# An antibody Fv against a histidine-containing phosphotransfer protein

A largely helical surface that mixes aromatic and aliphatic side chains with charged ones poses a double problem. A binder must cover the nonpolar parts closely while offering new partners to any polar group it takes away from water. The surface in this case belonged to a histidine-containing phosphotransfer protein from Rubroshorea leprosula, and the binder was an antibody Fv. All structures and effects on binding were computed rather than measured.

Target sequence: MANNREALNNRLIALISSMEQEGMVDHRLAEARDLKEIISPFFFAELIPTFSSDAFNTLRELTAALAKTDLDFHQLAELCIKIRGSTSCIGACRMADACVRLSQAIDARSKEECMSAFEILKNEYLALYEKLDKIVELERMILSHETDD

Starting Fv: VH: DVQLQESGPSLVKPSQTLSLTCSVTGDTVKIDGWSWIRKFPGNRLEYMGYVRKKKKPNYNPSLKSRISITRDTSKNQYYLDLNSVTTEDTATYYCANVLKNYWGQGTLVTVSA VL: DIVLTQSPATLSVTPGNSVSLSCRASQSVSVYLHWYQQKSHESPRLLIKFAALSVSGIPSRFSGSGSGTDFTLSINSVETEDFGMYFCQQFNNSLMTFGGGTKLEIK

Co-folded model of the target and the binder:
């Protein structure tokens, strides 16, 4: 039982490390997990889904805004700022860079550049989400073993 | 659906111990994060402390000599004991798990001779 | 202790206008800061998680920003139901602390 918990924890640490090595996230993701020992065992398991849901909803709004015949570039800028800001909570630096590119396309008022930059942003979110979903699964399995004391 | 309910006296005399119970339904008190928070007259909030599964409770240093937070997993309850109270301890007391966003309704405790 | 200083202490606003509430930390809390609303005789209501993240069931007119030591809660187009107390709360170290609050009241 203790060996399974340790093995799961080692897998989770290795996954976070691999995400850092490929530049998907920075050190803030690992630092956020360390706070579970200080604040609450649920801290990390609440943080990750909260980010994922918030980002998904903002991407849905961007999709709808970009589907309009006449683009509202003010609305696009507000949504871009919101999703870029949300990446800070987990250090999603590669997704944040995609937000910067979209911001530049919005500033240029180019629908074509906005659509291209937005596709890149969506792909970065999906790649990140795949890893975050595994993180949440592993973290929840680790938490379920906490009943052993 | 998770519910937290505070219970205990509404009036305590100075120098006595304030004792409150939080009854939890819909989740277990066996895990960490169960806390006490109080709101003073004038709307200032103070985090008092929380229980931890693997370590001693984490207490607000200003209360550390007077506070005890314990739990009973068989009753699914956790408790606040605050010793040697004064009128400055008059407040609304909440049980909570802040990160899970669970809050009790709050109970006003008045410390008065 | 990490001290959270909220300003202003009281903010008077006409419904329909937008406002910003400030929270400053005495040392960095990264993004580990929540915003709460509390109306008279109610428990605190979580508005914003982790400085900027949405909470289910909270109107989109509430948004948060900031990291490190300076944080802002923005309310776009204040509604009459928004009047009350607002608190920031940090959890970047072993002791969680609350700000002193901002009272939002009708002008």
């Amino acid at each position: 039982m203790a060996n399974n918990r340790e093995a799961l924890n080692n897998r989770l640490i290795a996954l976070i490390s691999s995400m850092e090595q490929e530049g998907m996230v920075d050190h803030r993701l690992a630092e956020a997990r360390d706070l579970k020992e200080i604040i609450s065992p649920f801290f990390f398991a609440e943080l990750i889904p909260t980010f994922s849901s918030d980002a998904f909803n903002t991407l849905r709004e961007l999709t709808a805004a970009l589907a309009k015949t006449d683009l509202d570039f003010h609305q696009l800028a507000e949504l871009c700022i919101k999703i870029r800001g949300s990446t800070s909570c987990i250090g999603a630096c590669r997704m944040a860079d995609a937000c910067v590119r979209l911001s530049q396309a919005i500033d240029a008022r180019s629908k074509e550049e906005c659509m291209s930059a937005f596709e890149i942003l969506k792909n970065e979110y999906l790649a990140l989400y795949e890893k975050l979903d595994k993180i949440v699964e592993l973290e929840r399995m680790i938490l379920s073993h906490e009943t052993d004391d | 659906d998770v519910q937290l309910q505070e219970s205990g006296p509404s009036l305590v005399k100075p120098s006595q111990t304030l004792s409150l119970t939080c009854s939890v339904t819909g989740d277990t008190v066996k895990i960490d994060g169960w806390s006490w928070i109080r709101k003073f007259p004038g709307n200032r909030l103070e985090y008092m402390g929380y229980v931890r599964k693997k370590k001693k409770p984490n207490y607000n240093p200003s209360l550390k000599s007077r506070i005890s937070i314990t739990r009973d997993t068989s009753k699914n309850q956790y408790y606040l004991d605050l010793n040697s109270v004064t009128t400055e301890d008059t407040a609304t007391y909440y049980c909570a798990n802040v990160l899970k966003n669970y809050w009790g309704q709050g109970t006003l405790v008045t410390v008065s001779a | 202790d990490i001290v959270l200083t909220q300003s202003p202490a009281t903010l008077s606003v006409t419904p329909g206008n937008s406002v910003s509430l400030s929270c400053r930390a005495s040392q960095s809390v990264s993004v580990y800061l929540h915003w709460y609303q509390q109306k008279s005789h109610e428990s605190p209501r979580l508005l914003i998680k982790f400085a900027a993240l949405s909470v289910s069931g909270i109107p989109s007119r509430f948004s948060g920003s900031g990291s490190g030591t300076d944080f802002t809660l923005s309310i776009n187009s204040v509604e009459t139901e928004d009047f009350g107390m607002y608190f920031c709360q940090q959890f970047n170290n072993s002791l969680m602390t609350f700000g002193g609050g901002t009272k939002l009241e009708i002008k």

The prefixes H: and L: mark the binder's heavy and light chains, each numbered sequentially rather than by an antibody convention. Residues without a prefix belong to the target.

## Round 1: H:K53->Y

Introducing H:K53->Y into the starting design left its predicted affinity about the same. The substitution replaced a flexible cation in CDR-H2 with an aromatic ring. Neither version could be placed reliably on the target, so there were no contacts to compare, and the lysine stayed.

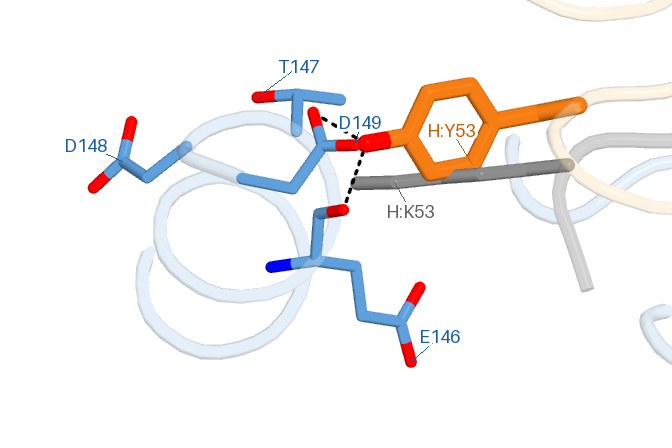
H:K53->Y near target residues E146, T147, D148 and D149, with the old side chain in gray, the new one in orange and the target in blue. Each close-up shows one of several predicted models, with close polar atoms joined by dashes; the text counts only contacts that most of the models share.

## Round 2: L:A52->Y

L:A52->Y appeared beneficial to predicted binding. With alanine at this CDR-L2 position, the Fv had no well-defined placement. With tyrosine it acquired one, in which the ring lay against G85, S86 and C89. Small residues leave a helix surface open to a flat ring, and covering this patch probably helped to anchor the Fv. The variant became the best design so far.

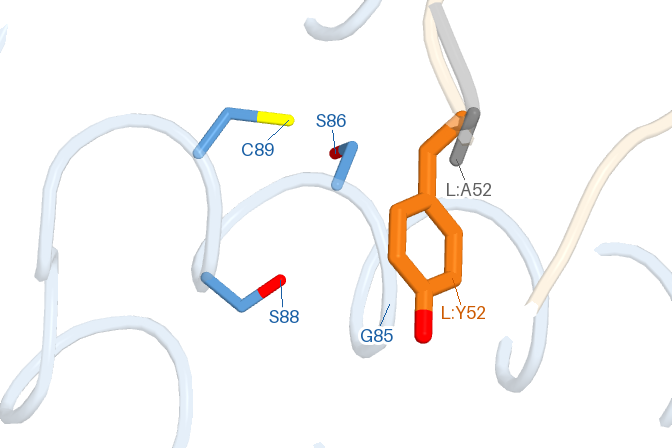
L:A52->Y with target residues G85, S86, S88 and C89.

## Round 3: H:I31->Y

The binder bearing H:I31->Y was predicted to engage the target less tightly than the best design so far. The isoleucine, in CDR-H1, had rested against F42, whereas the tyrosine variant had no dependable binding geometry. Aromatic rings often pair well, but this spot may have suited a compact aliphatic group better. Isoleucine was kept.

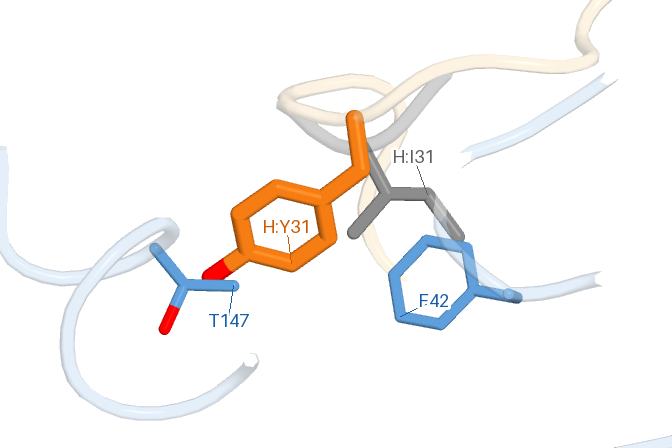
H:I31->Y with target residues F42 and T147.

## Round 4: L:Y52->D

Introducing L:Y52->D sharply lowered the predicted affinity. The ring that had covered G85, S86 and C89 was gone, and the complex again became ill-defined. Aspartate offers little nonpolar surface, and its charge is costly to bury against an uncharged patch. Since alanine had also fallen short, the tyrosine's broad face was probably what mattered, and it was retained.

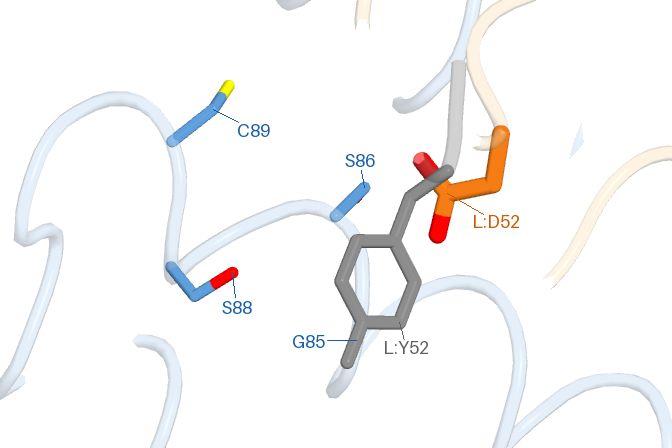
L:Y52->D with target residues G85, S86, S88 and C89.

## Round 5: L:S54->Y

L:S54->Y appeared detrimental to predicted binding. This CDR-L2 serine had hydrogen-bonded to D54 and K82, with a further bond to D54 involving backbone. The tyrosine variant could not be positioned with confidence. Losing the serine's short-range bonds may have been more than this particular design could absorb, and the substitution was dropped.

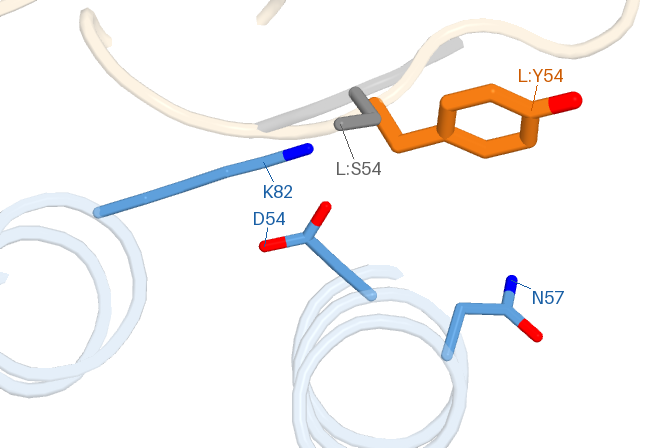
L:S54->Y with target residues D54, N57 and K82.

## Round 6: H:I31->R

The binder bearing H:I31->R was expected to hold the target less tightly than the best design so far. As with tyrosine, giving up the isoleucine against F42 left no clear binding geometry. A long, charged side chain was presumably a poor stand-in for a compact hydrocarbon, and isoleucine remained.

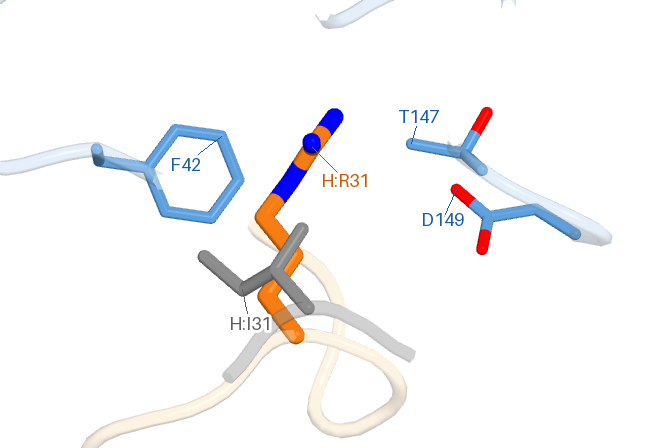
H:I31->R with target residues F42, T147 and D149.

## Round 7: H:L99->K

Introducing H:L99->K greatly reduced the predicted affinity. The leucine, in CDR-H3, had nestled against I39 and F43, and with lysine the Fv had no settled position. Drawing an ammonium group out of water into such nonpolar surroundings would be expensive, which probably explained the loss. Leucine was kept.

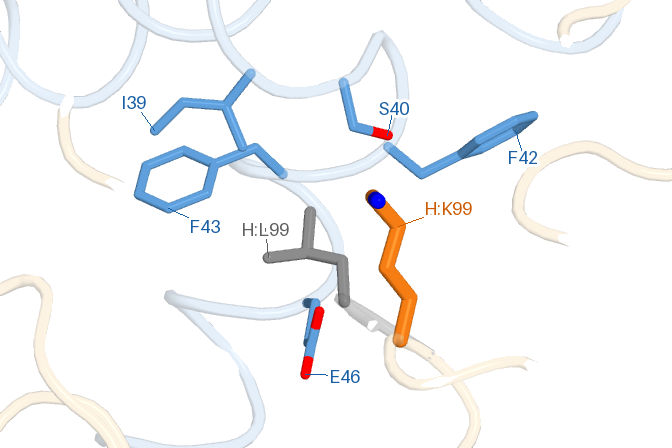
H:L99->K with target residues I39, S40, F42, F43 and E46.

## Round 8: L:K49->R

L:K49->R appeared inconsequential for predicted binding. The framework lysine had hydrogen-bonded to T50. Arginine kept that bond, leaned against T50 and formed a salt bridge with E46. Elsewhere, however, H:K53 lost its hydrogen bond to the T147 backbone and L:S54 lost one to D54. The gains and losses may have cancelled, and lysine stayed.

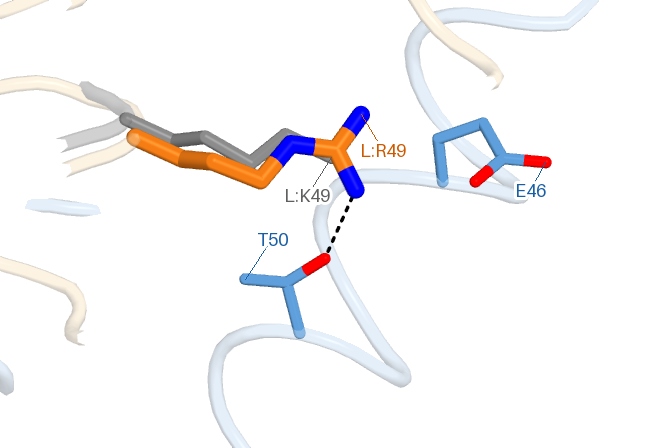
L:K49->R with target residues E46 and T50.

## Round 9: H:L99->S

The binder bearing H:L99->S was predicted to engage the target less tightly than the best design so far. Serine removed the branched group that had met I39 and F43, and no reliable complex emerged. Because serine is neutral, the result suggested that this position needed nonpolar bulk as well as freedom from charge. Leucine again remained.

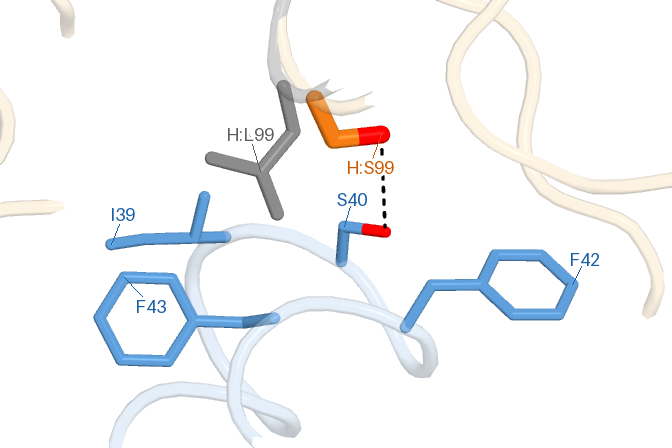
H:L99->S with target residues I39, S40, F42 and F43.

## Round 10: H:G33->S

Introducing H:G33->S raised the predicted affinity by a large margin. The CDR-H1 glycine had made no consistent contact, whereas serine hydrogen-bonded to the backbone of I39. Its neighbors adjusted too. H:D32 left P41 to hydrogen-bond with S40 and lie against F42, and H:I31 reached T147. Meanwhile H:L99 lost contact with I39, and H:K53 lost its bond to the T147 backbone.

A small hydroxyl can satisfy a main-chain group without demanding much room, and replacing glycine may also have stiffened the loop. Either effect could have seated CDR-H1 better. This variant, which also carried L:Y52, became the best design so far.

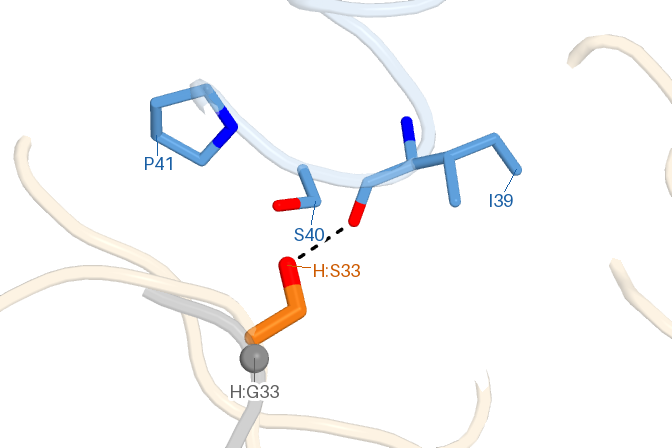
H:G33->S with target residues I39, S40 and P41.

## Round 11: H:I31->R

H:I31->R, now made alongside H:S33, appeared strongly detrimental to predicted binding. Arginine touched F42 and T147 just as isoleucine had, but H:L99 lost its contacts with F42 and E46. The cost may have come from placing a charge beside F42 or from unseating CDR-H3. Touching the same partners did not make the side chains equivalent, and isoleucine was retained.

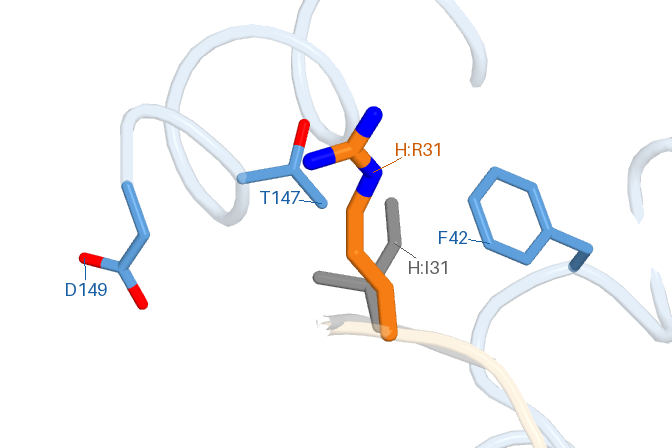
H:I31->R with target residues F42, T147 and D149.

## Round 12: H:R52->T

The binder bearing H:R52->T was predicted to engage the target far less tightly than the best design so far. The CDR-H2 arginine had hydrogen-bonded to the backbone of I38, while threonine only grazed P41. The salt bridge from H:K54 to D149 also disappeared, as did the contact of H:L99 with F42. Threonine was probably too short to replace a bond that helped to position the heavy chain, and arginine stayed.

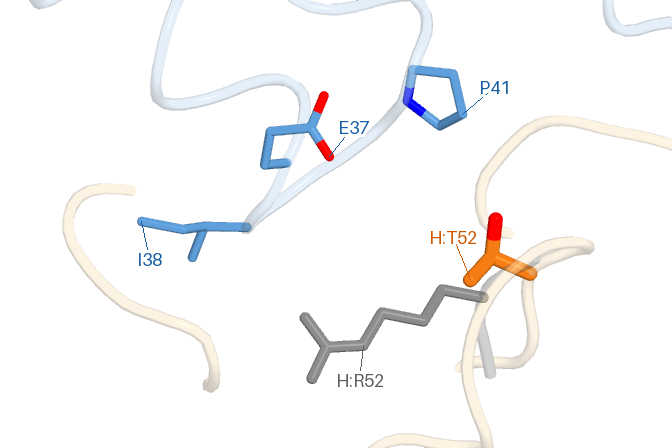
H:R52->T with target residues E37, I38 and P41.

## Round 13: L:S30->D

Introducing L:S30->D lowered the predicted affinity. Neither residue at this CDR-L1 position made lasting contact with the target, so the effect seemed indirect. Nearby, L:V31 lost S88 and L:Y32 lost A32. Farther away, H:K54 lost its salt bridge to D149, although L:K49 gained one to E46. The contacts did not reveal how aspartate caused these shifts. Serine was kept.

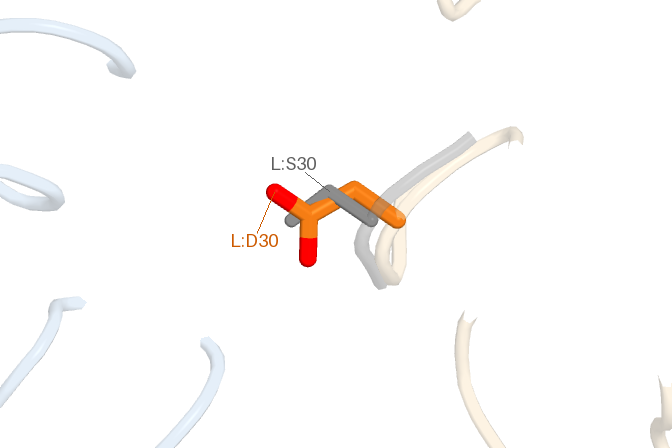
L:S30->D, with no target residue close enough to be drawn.

## Round 14: H:L99->K

H:L99->K, repeated in the presence of H:S33, appeared severely detrimental to predicted binding. The leucine now lay against F42, F43 and E46, and lysine once more left the complex undefined. Even with a glutamate nearby, a cation seemed unable to replace hydrocarbon against the phenylalanines. Leucine remained.

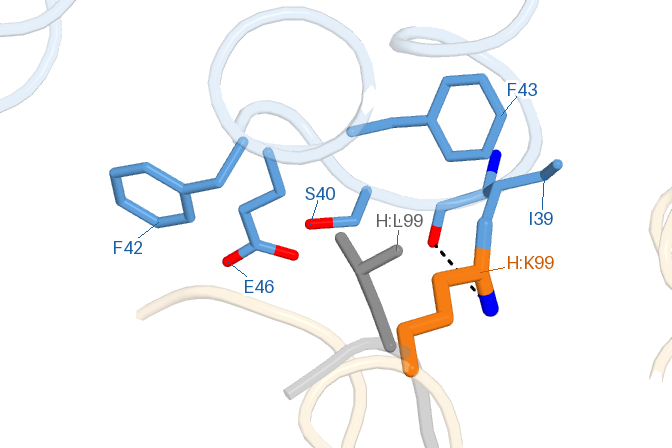
H:L99->K with target residues I39, S40, F42, F43 and E46.

## Round 15: L:S54->Y

The binder bearing L:S54->Y was predicted to engage the target about as tightly as the best design so far. Tyrosine gave up the serine's side-chain hydrogen bonds to D54 and K82, but kept the backbone bond to D54 and rested against K82. H:I31 also gained contact with E146. The same substitution had been unfavorable in round 5, so H:S33 may have steadied the complex enough to tolerate the trade. With no clear gain, serine stayed.

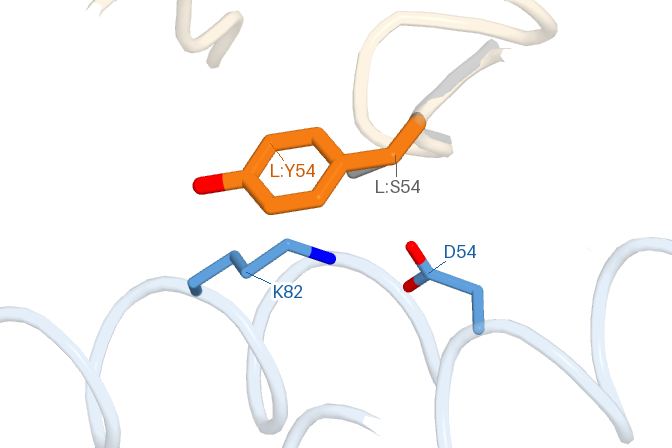
L:S54->Y with target residues D54 and K82.

## The resulting design

The best design overall was that of round 10, carrying L:A52->Y/H:G33->S. Its predicted binding was far better than that of the starting Fv, and its interface was modelled with confidence.

Final Fv: VH: DVQLQESGPSLVKPSQTLSLTCSVTGDTVKIDSWSWIRKFPGNRLEYMGYVRKKKKPNYNPSLKSRISITRDTSKNQYYLDLNSVTTEDTATYYCANVLKNYWGQGTLVTVSA VL: DIVLTQSPATLSVTPGNSVSLSCRASQSVSVYLHWYQQKSHESPRLLIKFAYLSVSGIPSRFSGSGSGTDFTLSINSVETEDFGMYFCQQFNNSLMTFGGGTKLEIK

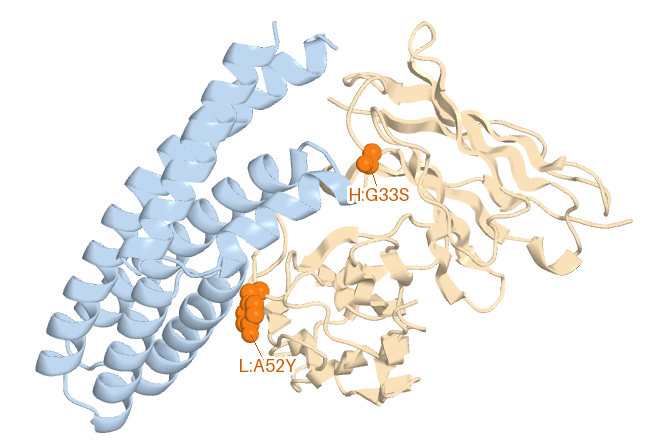
The whole final complex, with the target in pale blue, the binder in pale orange and the side chains from L:A52->Y/H:G33->S as orange spheres.

## What the target wanted from a binder

The predictions favored nonpolar cover around F42 and F43, supplied by leucine at H:99 and isoleucine at H:31. They also favored a broad ring at L:52, which finally lay over G85 and S86. L:Y32, L:F50, L:L53 and L:F91 extended the nonpolar contact, although none was varied.

Along the stretch from E37 to S40, the models favored hydrogen bonds to the target's main chain. A small hydroxyl at H:33 served I39, and a long donor at H:52 reached I38. The untested H:K54 and H:K55 added salt bridges to D149 and E37. L:49 accepted either lysine or arginine, and L:54 tolerated tyrosine only once H:S33 was present.

The predictions disfavored charge at H:31, H:99 and L:52, tyrosine at H:31, and short polar replacements at H:52 and H:99. Aspartate at L:30 was also disfavored despite making no steady contact. Across these rounds, predicted binding gained from a ring over small residues and a hydroxyl beside the main chain, whereas a new salt bridge was not enough to improve it.